# Editing a nanobody against a Cytobacillus phosphoserine phosphatase

A greasy leucine, set between two aspartates in a loop, marked the binding site on this Cytobacillus phosphoserine phosphatase. A neighboring helix and an arginine-bearing loop completed the surface. All structures and outcomes here came from computational prediction of the interface, not from measurement.

Target sequence: MNDPHQMDVITDQLAKRGQSVCGDSFYYHTTDDYFICVLADGLGSGEYANEASSAVVNTVRENHDLDISTIMDLSNQSLLHKRGAAVGVIKINFHTKELAYCCTGNIRFFFYGDTEKLIYPLPTSGYLSGKRQAFKIHRFDYTNGIKFLMFSDGYPISGIKKLMNKYLPIEATAKLIRAQNMNLIDDATFIIGSLQ

Starting nanobody: DVQLVESGGGLVQPGGSLRLSCAASESIAGVKILAWYRQGPGEQRELVAVIRSSGSTVYADSVKGRFTISRDNAKNMVYLLMSNLRPEDTAVYYCNRQSSEPWGQGTQVTVSS

Predicted complex (target, then binder):
């Protein structure tokens, strides 16, 4: 009997002060074959920012079986005539043991994979807007497991190397992030995942 | 690996129709995802249409209602039927298994009066 892959995920999200809806949206999904996660930060705040980030999330929810570049292209198309969004997507293939990451904008992403070194592709400028653009896909192999952190700029997280300690459970990482960020004022989202 | 060879491109007037073909070197019956992409002059390659082995399809918004992707597993063929063509559809069209290297040479479609 094959055991299913165990991807443990903790999320946290807060809307900007004075707003009833968060401008960020996120989604993740695990199948027997892969894990996918998206964080979209809609430009501005309120309902129109949420409309933009939700369009991206809905696109990923409907198309999570497609490759990451196709998902980014469809997400971009969904934003034509909307406010646009900064978007980060990861897809982990359990059979090839590869993490693929793509981002447009200021979504932050950190992970441990195959080495003891923390990997953190730098954020890019810009956002998805419906205009054609190139996507740079980062691909990383892993052997034993993955721990990752993805967050929007509303979470001013410091001390990432200590927080992403390989041996720290993700529950503890989440608690530490919340403790250092007691007075958030902007739309803020983080997602922590661990693959055993 | 399955090799995919595109054909059927050409010059067509706005409003016209064209059918692109993609011949596979091996059986496509077990290939879960097949797709058409295109690259216009000075532009990045973009998705046009996807067909899954289940038969379900996905289309870029710019081509919905005008383009139809299909697959014929018995003939090892993937097709793209393009209707109501516009100058903006001018591009080299590629068939692939989801942005997988290597790409074929593609087939040129030019929509011009």
């Amino acid at each position: 009997m094959n055991d299913p892959h165990q991807m443990d995920v903790i999320t946290d999200q807060l809307a900007k002060r004075g707003q009833s809806v968060c401008g960020d949206s996120f989604y993740y999904h695990t199948t027997d074959d892969y894990f996918i996660c998206v964080l979209a930060d809609g430009l501005g705040s309120g309902e129109y920012a949420n409309e933009a980030s939700s369009a991206v999330v809905n696109t990923v929810r409907e198309n999570h079986d497609l490759d990451i570049s196709t998902i980014m292209d469809l997400s971009n198309q969904s934003l034509l005539h909307k406010r646009g969004a900064a978007v980060g997507v990861i897809k982990i293939n359990f059979h090839t043991k590869e993490l693929a990451y793509c981002c447009t904008g200021n979504i932050r992403f950190f992970f441990y994979g195959d080495t003891e070194k923390l990997i953190y592709p730098l954020p890019t400028s810009g956002y998805l807007s419906g205009k054609r653009q190139a996507f740079k896909i980062h691909r990383f192999d892993y052997t034993n497991g993955i721990k990752f952190l993805m967050f929007s700029d509303g979470y001013p997280i410091s001390g990432i190397k200590k927080l992403m300690n390989k041996y720290l459970p993700i529950e503890a990482t989440a608690k530490l992030i919340r403790a250092q960020n007691m007075n958030l004022i902007d739309d803020a989202t983080f997602i922590i995942g661990s693959l055993q | 690996d399955v090799q995919l060879v595109e054909s059927g491109g050409g010059l067509v007037q706005p409003g016209g129709s064209l059918r692109l073909s993609c011949a596979a070197s091996e059986s496509i019956a077990g290939v879960k995802i097949l797709a058409w992409y295109r690259q216009g002059p000075g532009e990045q390659r973009e998705l046009v249409a996807v067909i899954r082995s289940s038969g379900s399809t996905v289309y870029a918004d710019s081509v919905k209602g005008r383009f139809t992707i299909s697959r014929d597993n018995a003939k090892n063929m993937v097709y793209l039927l393009m209707s109501n063509l516009r100058p903006e559809d001018t591009a080299v069209y590629y068939c692939n298994r989801q942005s997988s290297e290597p790409w074929g040479q593609g087939t040129q479609v030019t929509v011009s009066s």

Numbering runs sequentially along each chain, not by an antibody scheme. All edits were to the binder, whose positions 31–33 lay in CDR1, 50–59 in CDR2 and 98–99 in CDR3. Each design was built on, and compared with, the best design so far.

## 1. Positions 52 and 99

The first design changed arginine 52 to proline and serine 99 to asparagine. Arg52 had formed a salt bridge with target Asp65, while Ser99 grazed target Asp67, Ser69 and Thr70. The result was a large predicted loss, with no reliable placement of the binder. Proline cannot replace the charge and may also have strained CDR2.

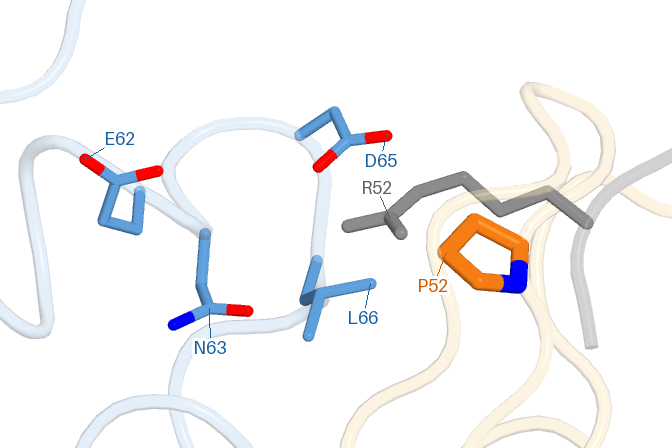
Arginine 52 to proline near target Asp65, with the old side chain gray, the new one orange and target residues blue. The close-ups each come from a single predicted structure, whose polar contacts are dashed; the text goes by what most predictions agree on, which may be fewer bonds.

## 2. Positions 50 and 52

Edits of valine 50 to leucine and arginine 52 to lysine replaced the residues touching target Leu66 and Asp65, respectively. They were computed to be strongly unfavorable, leaving the binding mode uncertain. Lysine kept the charge but lacks arginine's broad hydrogen-bonding group, and leucine may have crowded Leu66.

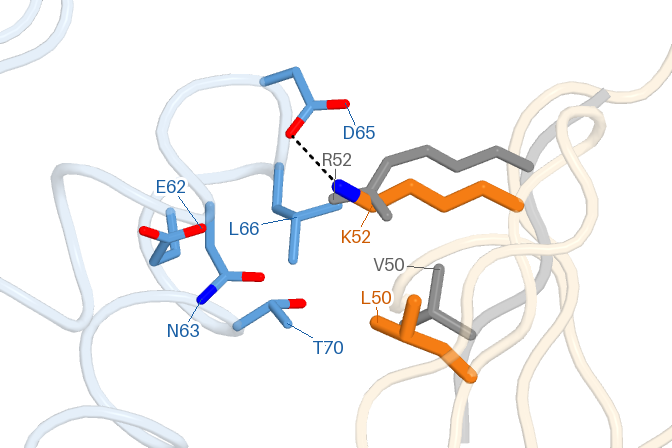
Valine 50 to leucine and arginine 52 to lysine, near target Asp65 and Leu66.

## 3. Positions 52 and 99

Changing arginine 52 to tyrosine and serine 99 to threonine altered the partner of target Asp65 and a light contact near target Thr70. A large predicted loss followed, without a dependable docking. Neutral tyrosine cannot form the salt bridge, a plausible cause.

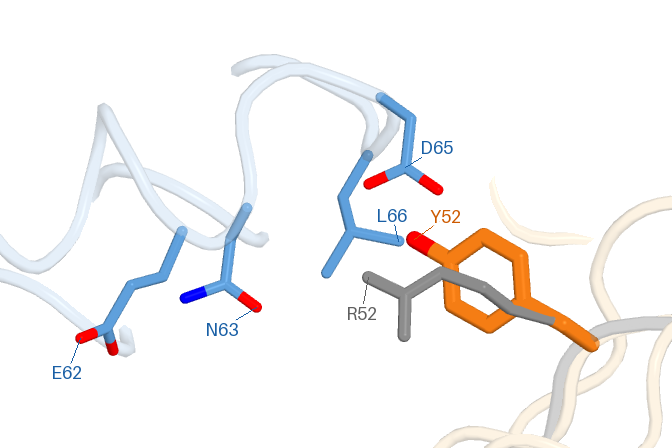
Arginine 52 to tyrosine near target Asp65, with the variant overlaid on the earlier pose.

## 4. Positions 52 and 99

This design paired arginine 52 to lysine, opposite target Asp65, with serine 99 to asparagine, near target Asp67. It was computed to be unfavorable, and its placement was doubtful. The loss was smaller than in design 1, which differed only by proline at 52, suggesting that lysine was the closer substitute for arginine.

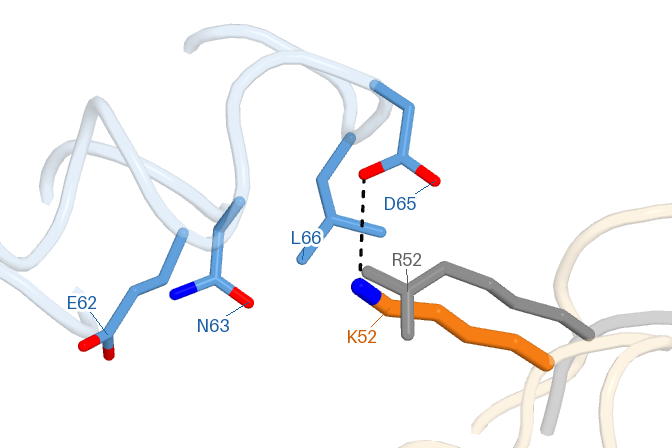
Arginine 52 to lysine, near target Asn63 and Asp65.

## 5. Positions 58 and 99

The edits were valine 58 to threonine and serine 99 to tyrosine. Val58 had rested against target Leu74, and Ser99 had skimmed target Asp67, Ser69 and Thr70. The pair gave a predicted gain and was carried forward.

Thr58 kept the Leu74 contact and added a hydrogen bond to target Asn63, as suits a valine-shaped residue bearing a hydroxyl. Tyr99 lay along target Ser69, Thr70 and Asp73, hydrogen bonding to the last. Either edit could have supplied the gain. The backbone hydrogen bond with target Gln77 also passed from binder Asp61 to Leu47.

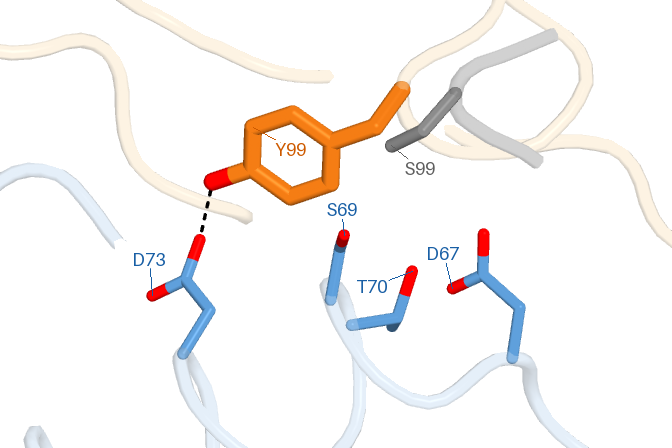
Serine 99 to tyrosine, near target Ser69, Thr70 and Asp73.

## 6. Positions 32 and 59

Next came lysine 32 to asparagine and tyrosine 59 to phenylalanine; neither old residue touched the target consistently. The edits were computed to be favorable, and both were kept. Asn32 made no lasting contact and Phe59 only brushed target Leu74, so the contacts did not explain the gain.

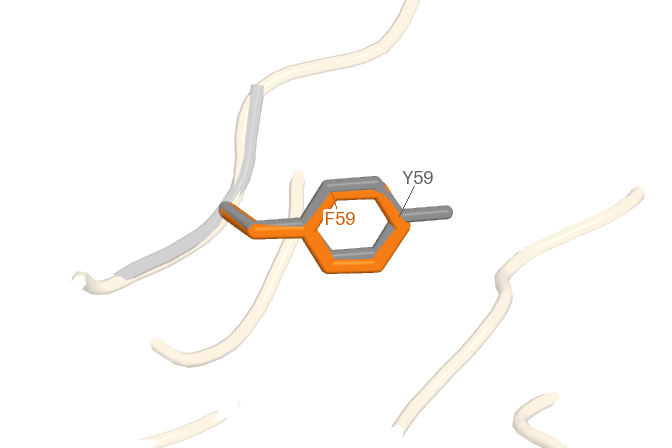
Tyrosine 59 to phenylalanine, with no target residue close enough to draw.

## 7. Positions 33 and 58

This design changed isoleucine 33 to valine and threonine 58 to leucine. Ile33 had leaned on target Leu66, and Thr58 had linked target Asn63 and Leu74. The predicted loss was large, and no trustworthy pose emerged. Leucine lacks the hydroxyl for Asn63 and may have been too bulky.

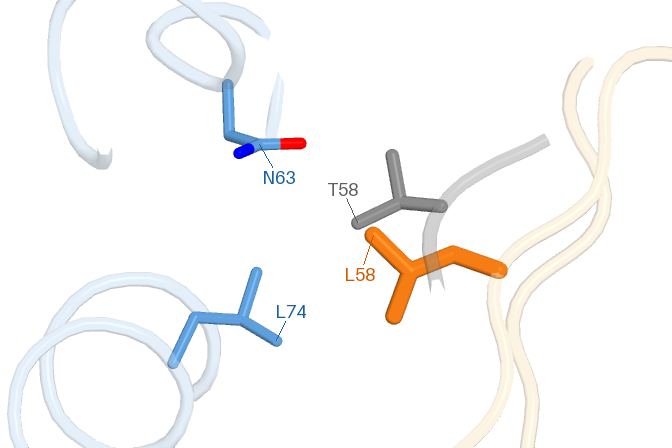
Threonine 58 to leucine, near target Asn63 and Leu74.

## 8. Positions 52 and 98

The edits were arginine 52 to asparagine and glutamine 98 to arginine. By now Arg52 engaged target Asn63 as well as Asp65. Gln98 touched target Leu66 and Asp67, hydrogen bonding to the Asp67 backbone and to Thr70. The design was computed to be strongly unfavorable and could not be placed reliably. Moving the positive charge to CDR3 apparently did not replace these specific bonds.

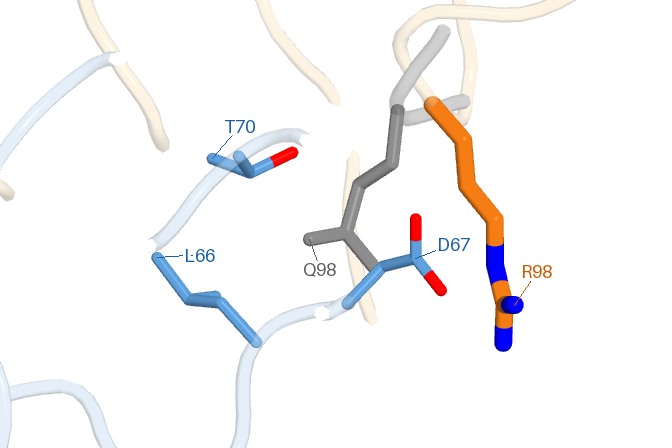
Glutamine 98 to arginine near target Leu66, Asp67 and Thr70, overlaid on the earlier pose.

## 9. Positions 58 and 99

Edits of threonine 58 to valine and tyrosine 99 to serine restored the starting residues in place of the partners of target Asn63 and Asp73. They brought a large predicted loss. Val58 touched only target Leu74, Ser99 grazed target Asp67 and Ser69, and binder Gln98 lost its bond to target Thr70. The thinner polar network probably accounted for the decline.

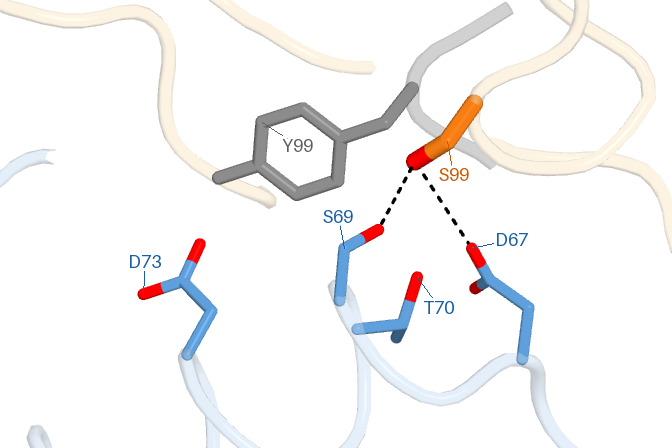
Tyrosine 99 to serine, near target Ser69, Thr70 and Asp73.

## 10. Positions 33 and 58

Here isoleucine 33 to valine, at target Leu66, accompanied threonine 58 to valine, at target Asn63 and Leu74. The combination was computed to be unfavorable. Both leucine contacts survived, but the Asn63 hydrogen bond did not, a likely cost. Design 7 differed only by leucine at 58 and fared worse, suggesting limited room there.

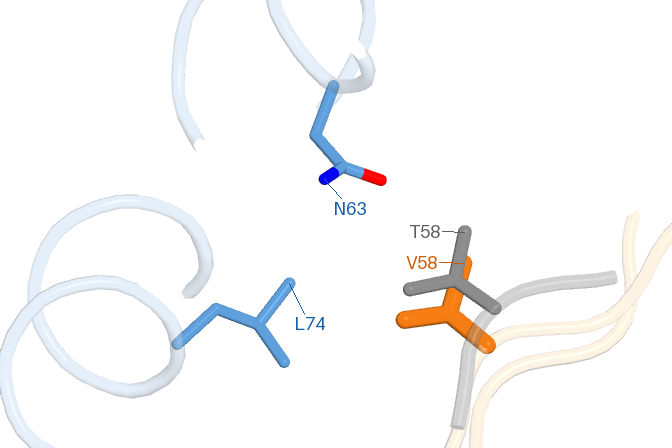
Threonine 58 to valine, near target Asn63 and Leu74.

## 11. Positions 98 and 99

Changing glutamine 98 to leucine and tyrosine 99 to lysine replaced the residues hydrogen bonded to target Asp67, Thr70 and Asp73. The outcome was a predicted loss. Leu98 still touched target Leu66 and Asp67, but without hydrogen bonds. Lys99 formed a salt bridge with Asp67 and a hydrogen bond to target Ser69, which seemingly did not compensate.

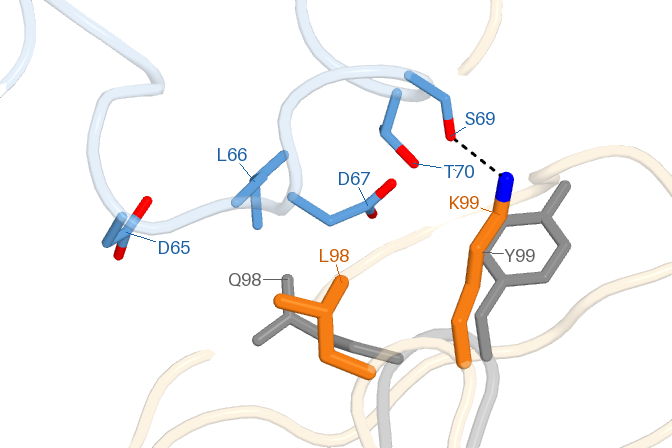
Glutamine 98 to leucine and tyrosine 99 to lysine near target Asp67, with the old binder overlaid on the new pose.

## 12. Positions 58 and 99

This design combined threonine 58 to tyrosine, between target Asn63 and Leu74, with tyrosine 99 to aspartate, replacing the ring along target Ser69, Thr70 and Asp73. It was computed to be highly unfavorable, with an unresolved binding mode. Tyr58 may not have fitted, and target Asp67 and Asp73 may have repelled Asp99.

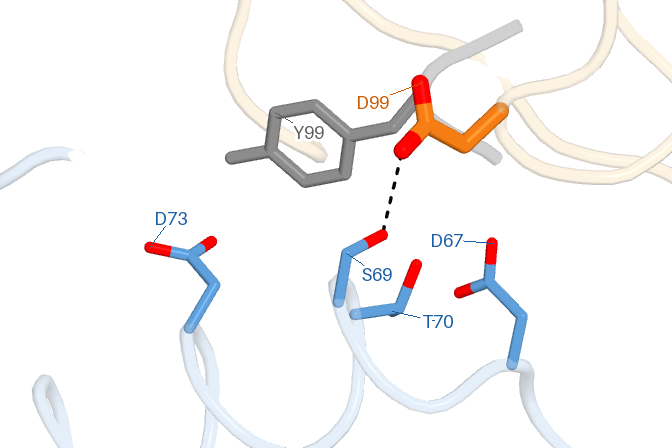
Tyrosine 99 to aspartate, near target Asp67 and Asp73.

## 13. Positions 33 and 98

Edits of isoleucine 33 to phenylalanine and glutamine 98 to tryptophan replaced two residues touching target Leu66. The predicted loss was large, and the docking was unreliable. Two aromatic rings probably overfilled this space, while tryptophan also removed glutamine's hydrogen-bonding amide.

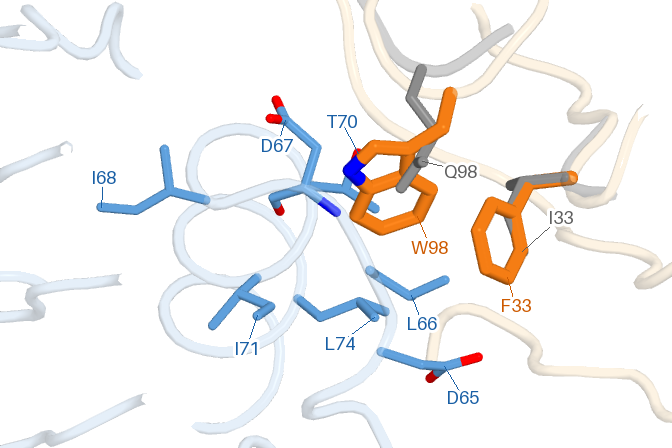
Isoleucine 33 to phenylalanine and glutamine 98 to tryptophan near target Leu66, overlaid on the earlier pose.

## 14. Positions 58 and 98

The edits threonine 58 to isoleucine and glutamine 98 to alanine replaced the hydrogen-bond partners of target Asn63, Asp67 and Thr70. Together they were computed to be strongly unfavorable, yielding no credible pose. Neither new side chain can hydrogen bond, which likely mattered on this polar surface.

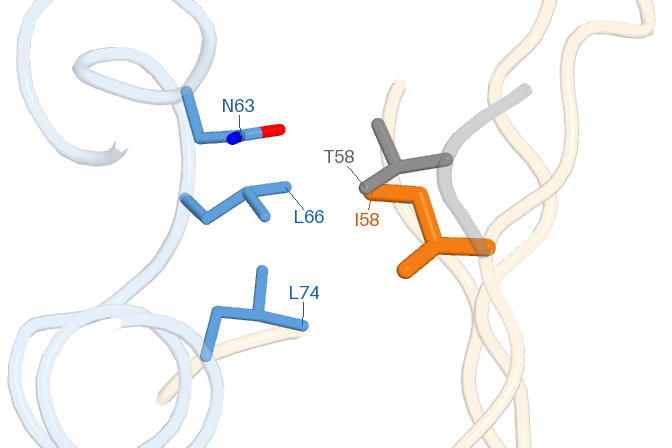
Threonine 58 to isoleucine, near target Asn63, Leu66 and Leu74.

## 15. Positions 33 and 59

This design changed isoleucine 33 to alanine, against target Leu66, and phenylalanine 59 to tyrosine, at the edge of target Leu74. A large predicted loss resulted. Ala33 scarcely reached Leu66, and Tyr59 made no consistent contact. Alanine was probably too small, though undoing an edit from design 6 may have contributed.

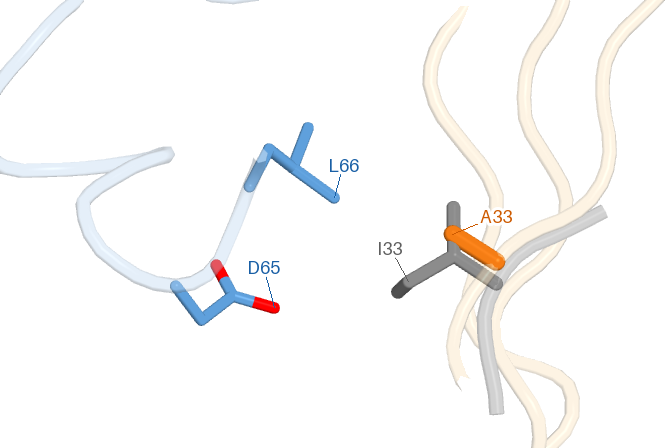
Isoleucine 33 to alanine, near target Asp65 and Leu66.

## 16. Positions 59 and 99

The edits were phenylalanine 59 to tryptophan and tyrosine 99 to asparagine. Phe59 had brushed target Leu74, and Tyr99 had covered target Ser69, Thr70 and Asp73. The design was computed to be about neutral and was not kept. Trp59 remained peripheral, while Asn99 hydrogen bonded to target Asp67, perhaps offsetting the missing tyrosine contacts.

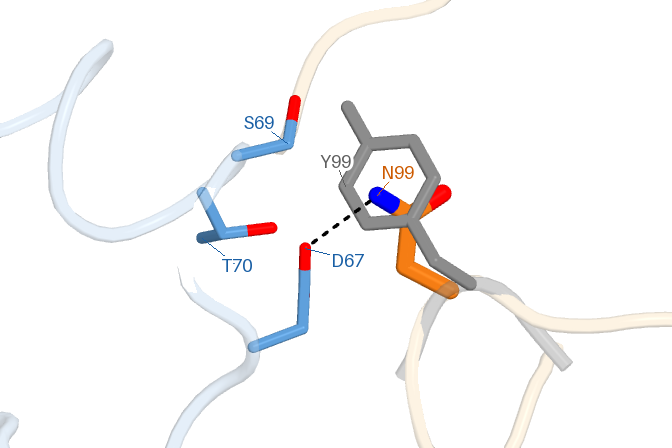
Tyrosine 99 to asparagine near target Asp67, with the old binder overlaid on the new pose.

## 17. Positions 52 and 98

Changing arginine 52 to asparagine and glutamine 98 to isoleucine replaced the polar links to target Asn63, Asp65, Asp67 and Thr70. This produced a large predicted loss and a different pose. Asn52 grazed target Leu66 and Asp67, while Ile98 moved onto target Asp73, Leu74 and Gln77. The lost bonds had probably fixed the binder's orientation.

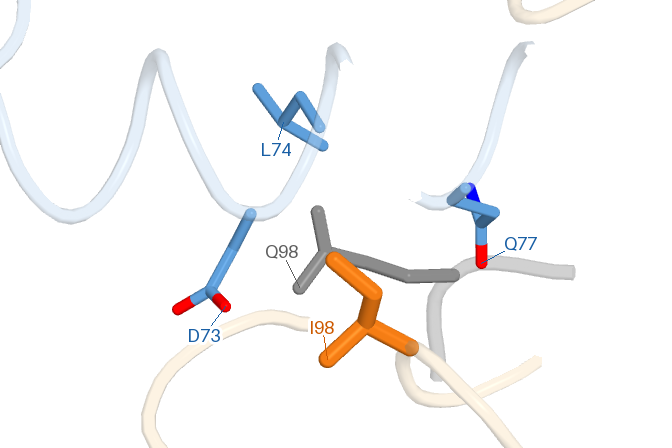
Glutamine 98 to isoleucine near target Asp73, Leu74 and Gln77, with the old binder overlaid on the new pose.

## 18. Positions 31 and 33

This design changed valine 31 to isoleucine and isoleucine 33 to valine. Val31 had no regular target contact, and Ile33 lay against target Leu66. The edits were computed to be favorable and were kept. Val33 retained that contact and Ile31 added none, leaving the gain unexplained. It did suggest that position 58 drove the losses in designs 7 and 10.

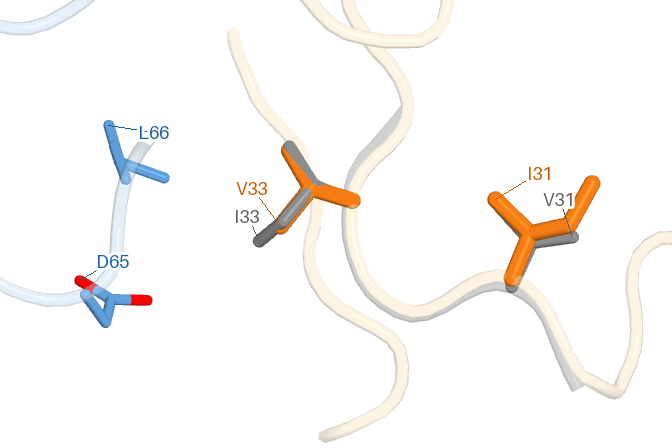
Valine 31 to isoleucine and isoleucine 33 to valine, with target Asp65 and Leu66.

## What the predictions favored

Design 18 was best overall, with a confidently modelled interface and a large predicted gain over the start. It carried the edits to Ile31, Asn32, Val33, Thr58, Phe59 and Tyr99.

Final nanobody: DVQLVESGGGLVQPGGSLRLSCAASESIAGINVLAWYRQGPGEQRELVAVIRSSGSTTFADSVKGRFTISRDNAKNMVYLLMSNLRPEDTAVYYCNRQYSEPWGQGTQVTVSS

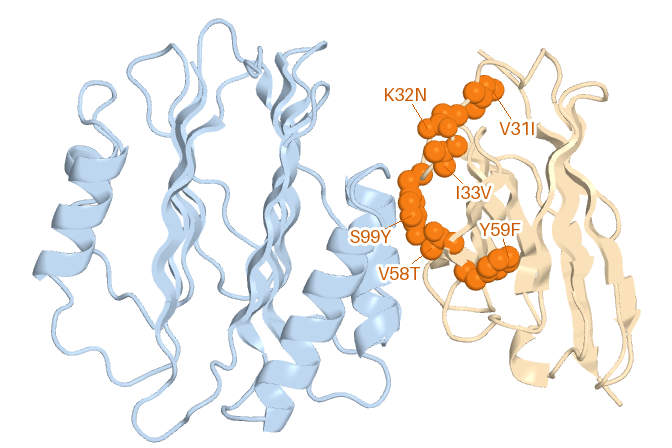
The final complex, with the target pale blue, the binder pale orange and side chains differing from the start as orange spheres.

The predictions favored medium-sized aliphatic residues around target Leu66, with valine or isoleucine at binder position 33 and valine at 50. Polar bonds framed this patch: binder Arg52 to target Asp65 and Asn63, binder Thr58 to Asn63, and binder Gln98 to target Thr70 and the Asp67 backbone. Position 99 favored tyrosine along the helix, although asparagine held level alongside Trp59.

The unedited framework supplied the remaining contacts. Binder Tyr37 and Leu47 met the target helix, Gln44 touched the Arg132 loop, and Glu43 and Glu46 formed salt bridges with target Arg132.

Although edits always came in pairs, the predictions argued against replacing binder Arg52 or Gln98, placing nonpolar or bulky residues at 58, using alanine or phenylalanine at 33, or putting a negative charge at 99.